Interviewer: The target is ribonuclease E inhibitor RraB from the PVC group: MAGNADRYTRRVNNDLPNDADGDAIRRLINDGADLARPMRIDFHIAAPNERSAETIAQAATHLGYHARTYKDSDDAWTTQCSTRTLLTYQTVIAIQAELHALAEPHDGYIDGWGSFGNHQAD

The starting minibinder is: DSVTVTYSFLGRGGEAKTVRVTIPREEVTDDLEAVARRVRELRSELSEQQAEEFAREFIEKAAQ

Designer: Every structure and binding effect here is computed, not measured.

Interviewer: In the binder's first strand, S8 touches target L28 and pairs its backbone with target S115. Is S8→A predicted to be better, worse or a tie?

Designer: Far worse. No reliable pose emerges, so contacts cannot explain why losing a hydroxyl costs so much.

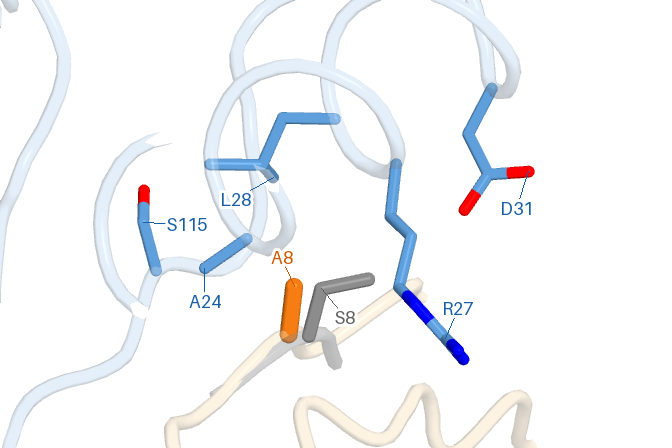
S8→A near target L28 and S115, with the old side chain gray, the new one orange and target residues blue. These views use one predicted model apiece and draw its polar contacts as dashes; the text goes by what most predictions agree on, which may be fewer bonds.

Interviewer: Binder F9 grazes target W113 and G114, second-strand K17 grazes target R27, and E57, in the second helix, rests against target F116. Verdict on F9→Y/K17→E/E57→R?

Designer: Detrimental, as predicted. Y9 meets target H44 and W113 and hydrogen-bonds to the D111 backbone, while E17 and R57 keep the old contacts. Binder T18 loses its hydrogen bond to target R27, which may matter, but no single change can be blamed.

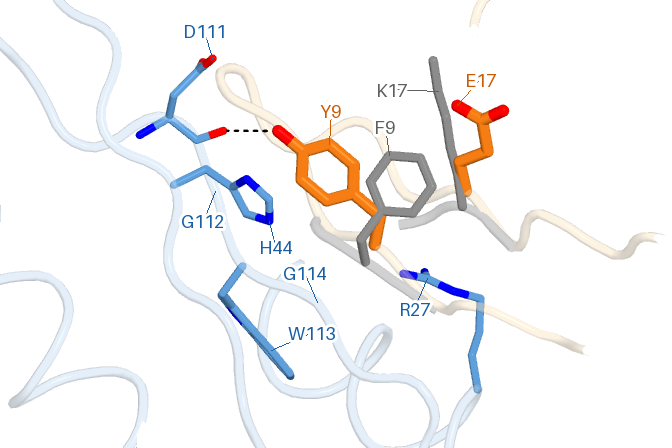
F9→Y and K17→E near target R27, H44, D111 and W113.

Interviewer: Is predicted binding lower or higher after E57→G alone, at that contact with target F116?

Designer: Much lower. Glycine makes no lasting contact, and binder R12 loses its salt bridge to target D111. Removing the side chain probably uncovers F116, and glycine may also loosen the helix.

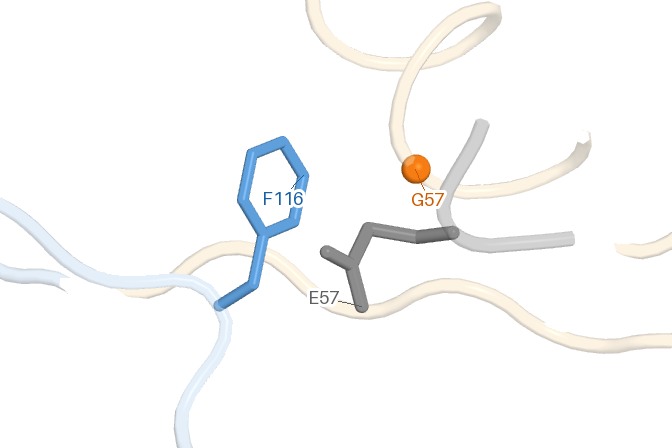
E57→G beside target F116.

Interviewer: Good or bad for binding: K17→R, where lysine only brushes target R27?

Designer: Neither, in the prediction. Arginine keeps the charge and the faint contact, so little seems to change. The working design keeps lysine.

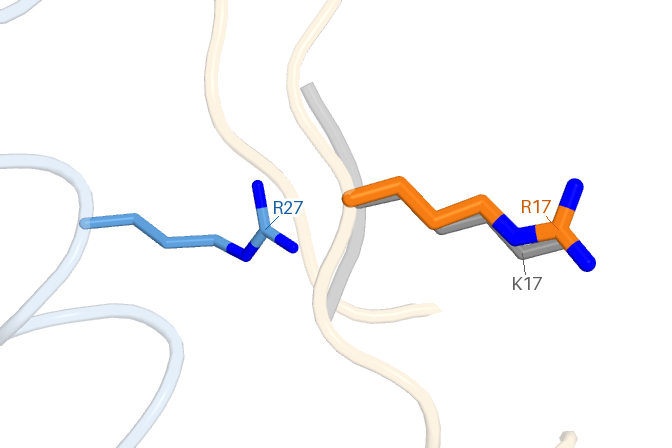
K17→R beside target R27.

Interviewer: F9→L replaces the ring skimming target W113 and G114. Is this candidate a stronger binder?

Designer: No, it is predicted weaker. Leucine makes only glancing contacts. Binder R12 loses target D111, and binder A16 leaves target D23 and A24, so the ring may help position nearby residues.

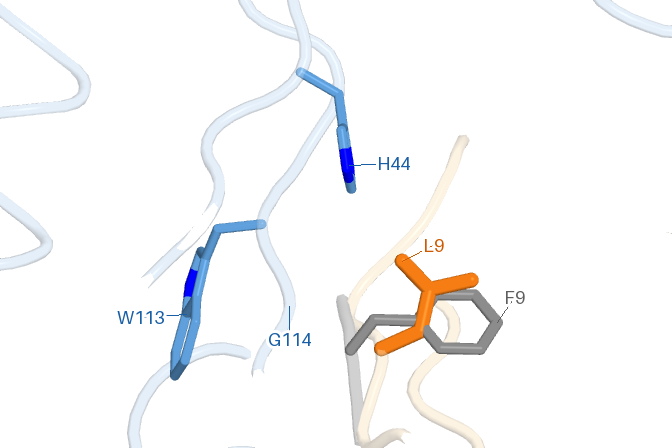
F9→L near target H44, W113 and G114.

Interviewer: Binder S8 touches target L28, second-strand T18 hydrogen-bonds to target R27, and second-helix Q49 meets target Y70. Tell me plainly whether S8→I/T18→S/Q49→D helps or harms.

Designer: It harms predicted binding greatly. I8 reaches target A24, R27, L28 and D31, and S18 keeps the hydrogen bond, but D49 loses contact. The pose shifts, and binder E53 loses target R40, R68 and F116. Extra contact at position 8 may not repay that disruption.

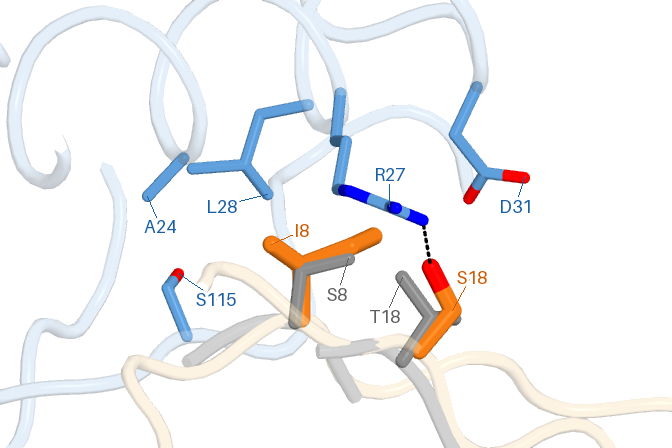
S8→I and T18→S near target A24, R27, L28 and D31.

Interviewer: First-strand Y7 hydrogen-bonds to target D42 and the G114 backbone, and lies along G114 to F116. Binder S8 meets target L28, and terminal Q64 holds target A121. Better, worse or a tie for Y7→N/S8→Y/Q64→V?

Designer: Far worse, by prediction. N7 keeps only F116, and V64 loses contact. Y8 hydrogen-bonds to target D31, but its ring may be too bulky against the target helix. These effects cannot be separated.

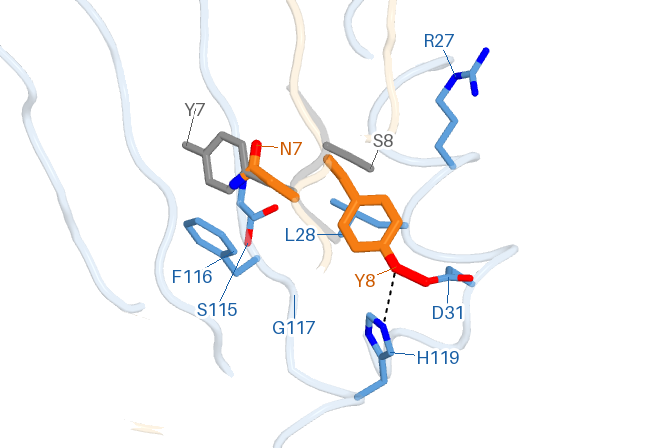
S8→Y and Y7→N near target L28, D31, S115 and F116.

Interviewer: First-strand L10 touches target A20 and W113, pairing with the latter's backbone. Second-helix E53 forms salt bridges with target R40 and R68 and, like E57, touches target F116. Verdict on L10→F/E53→W/E57→K?

Designer: The prediction is detrimental. F10 trades A20 for target A24, R27 and L28, W53 reaches target H44, Y70 and Q80, and K57 stays against F116. The salt bridges vanish, though, and replacing both acids probably suits those target arginines poorly.

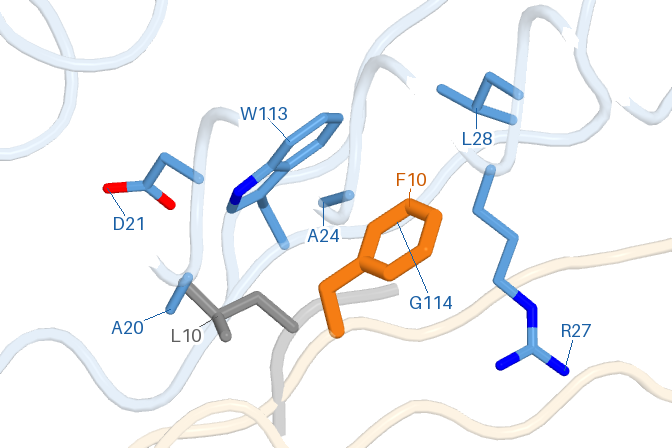
L10→F near target A20, A24, L28 and W113.

Interviewer: Binder F54, in the second helix, also lies against target F116. Is binding lower or higher after F54→L?

Designer: Much lower, as computed. Leucine still reaches F116, but binder E53 no longer does, and binder Q64 loses its hydrogen bond to target A121. The broad aromatic ring plausibly seats this helix in a way leucine cannot.

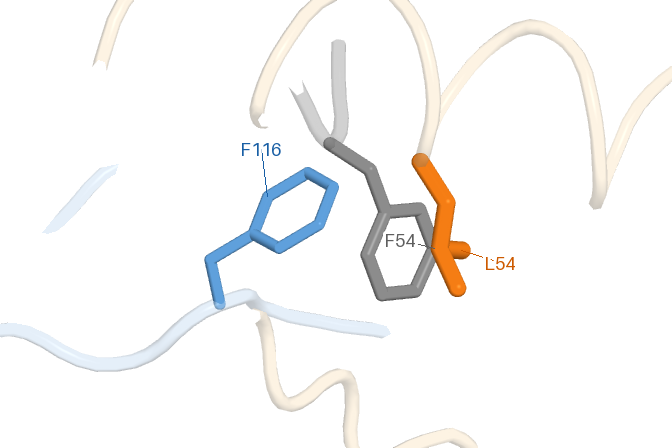
F54→L beside target F116.

Interviewer: Good or bad: F9→M, at the light contact with target W113 and G114?

Designer: Bad for predicted binding. Methionine also just skims the target, and binder A16 again leaves target D23 and A24. Phenylalanine may play a structural role that its sparse contacts conceal.

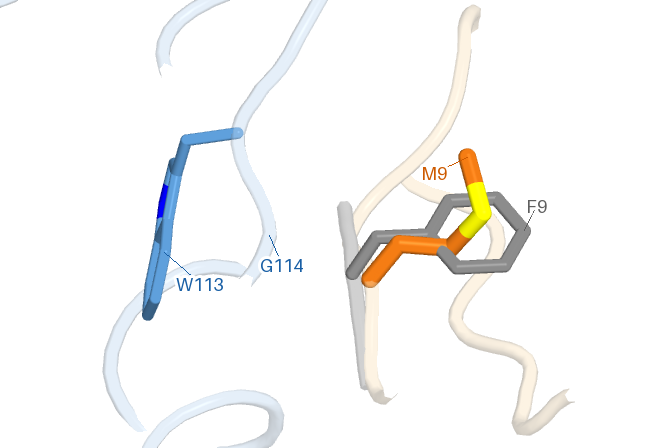
F9→M near target W113 and G114.

Interviewer: L10→I alters the residue touching target A20 and W113. Is it a stronger binder?

Designer: Yes, predicted stronger, and it becomes the working design. Isoleucine keeps those contacts and the backbone pairing, and adds target D21. Branching next to the backbone favors strands, which may steady the pairing.

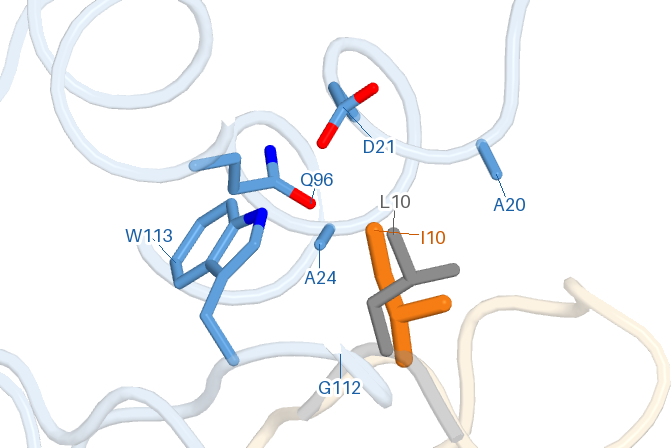
L10→I near target A20, D21 and W113.

Interviewer: Binder T18 hydrogen-bonds to target R27. Plainly, does T18→I help or harm?

Designer: It harms, and the predicted loss is large. Isoleucine touches R27 but cannot hydrogen-bond to it. The hydroxyl seems important, consistent with serine preserving that bond earlier.

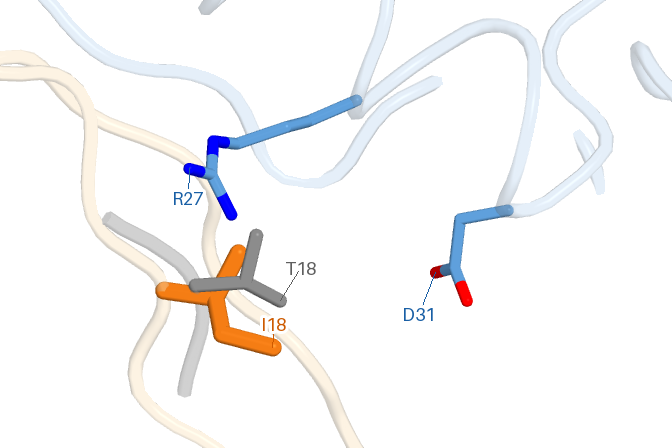
T18→I near target R27 and D31.

Interviewer: Binder Y7 hydrogen-bonds to target D42 and lies along G114 to F116, binder S8 meets target L28, and binder K17 brushes target R27. How do you tag Y7→N/S8→V/K17→V?

Designer: Better in the prediction, so all three join I10 in the working design. N7 gives up D42 but hydrogen-bonds to the target S115 backbone. V8 nestles against target A24, R27 and L28, V17 stays peripheral, and binder E57 gains a salt bridge to target R40. Valine may fill the space without crowding it, but no change earns sole credit, and Y7→N also appeared in a much poorer candidate.

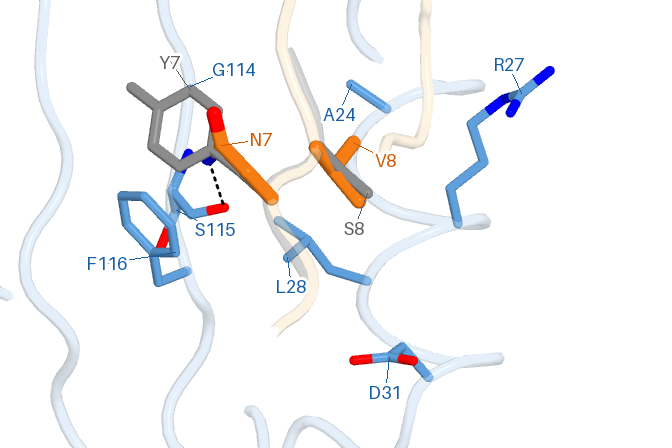
S8→V and Y7→N near target A24, R27, L28, S115 and F116.

Interviewer: Binder V8 now meets target A24, R27 and L28, Q49 hydrogen-bonds to target R68 and touches Y70, and E57 pairs with target R40. Verdict on V8→E/Q49→E/E57→R?

Designer: Strongly detrimental, as modelled. E8 and E49 form salt bridges with target R27 and R68, respectively. But E8 also lies near acidic target D31, R57 faces positive R40, and binder T6 loses its hold on D31. Repulsion plausibly outweighs the new pairs.

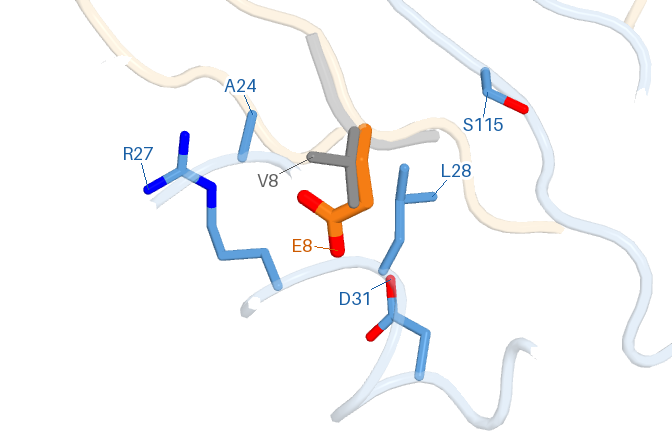
V8→E near target R27, L28 and D31.

Interviewer: First-strand V5 leans on target F116. Is binding lower or higher after V5→T?

Designer: Neither; it is predicted to be essentially the same. Threonine keeps the contact, probably because its shape resembles valine's. V5 stays.

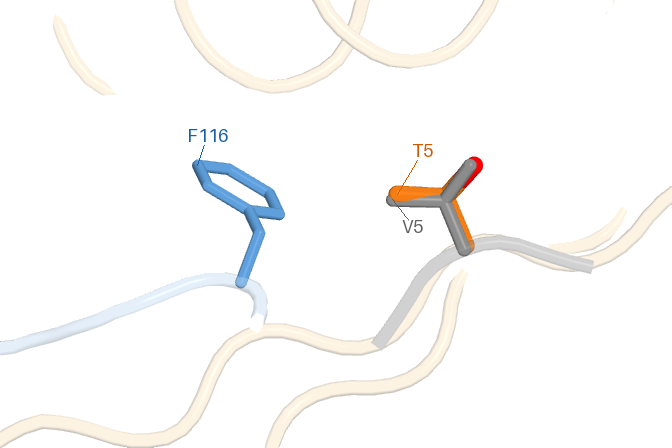
V5→T beside target F116.

Interviewer: Binder N7 hydrogen-bonds to target S115, V8 sits against the target helix, and F54 meets target F116. Good or bad: N7→D/V8→Y/F54→Q?

Designer: Very bad, by prediction, with no trustworthy pose to interpret. Tyrosine at 8 and losing the ring at 54 each featured in earlier large drops, so either could contribute, as could the new charge at 7.

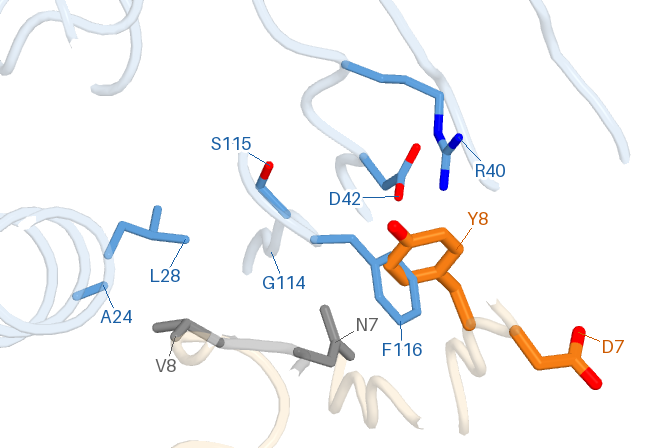
V8→Y and N7→D, laid onto the earlier design's pose, near target L28, D42, S115 and F116.

Interviewer: Which design comes out best overall?

Designer: The one carrying Y7→N/S8→V/L10→I/K17→V. It is predicted to bind far better than the start, with a confidently modelled interface.

Its sequence is: DSVTVTNVFIGRGGEAVTVRVTIPREEVTDDLEAVARRVRELRSELSEQQAEEFAREFIEKAAQ

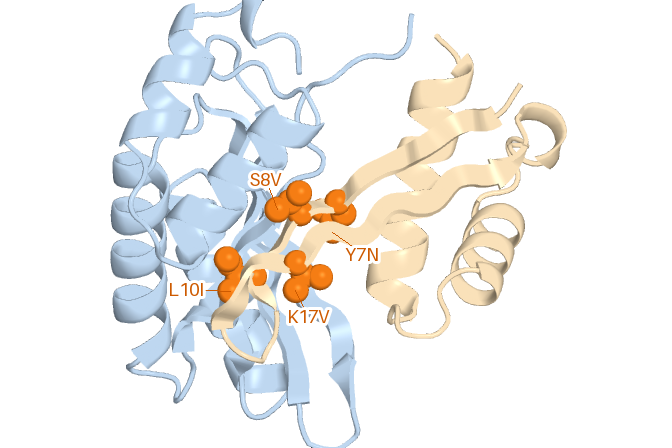
The whole final complex, with the target pale blue, the binder pale orange and side chains that differ from the start as orange spheres.

Interviewer: What does this target want from a binder?

Designer: The predictions favor a strand whose positions 8 and 10 pair with the backbone of target S115 and W113. Isoleucine suits 10. Valine suits 8, at least alongside N7 and V17, whereas candidates with alanine, isoleucine, tyrosine or glutamate there fare badly.

Target F116 appears to want cover from binder F54's ring and E57's side chain. The favored polar arrangement puts a hydroxyl at binder 18 for target R27, acids at binder 53 and 57 for target R68 and R40, and binder R12 and R20 opposite target D111 and D31.

Positions 5 and 17 tolerate the conservative swaps tried. The predictions argue against replacing F9, putting glycine at 57, or gaining a salt bridge at the price of bringing like charges together.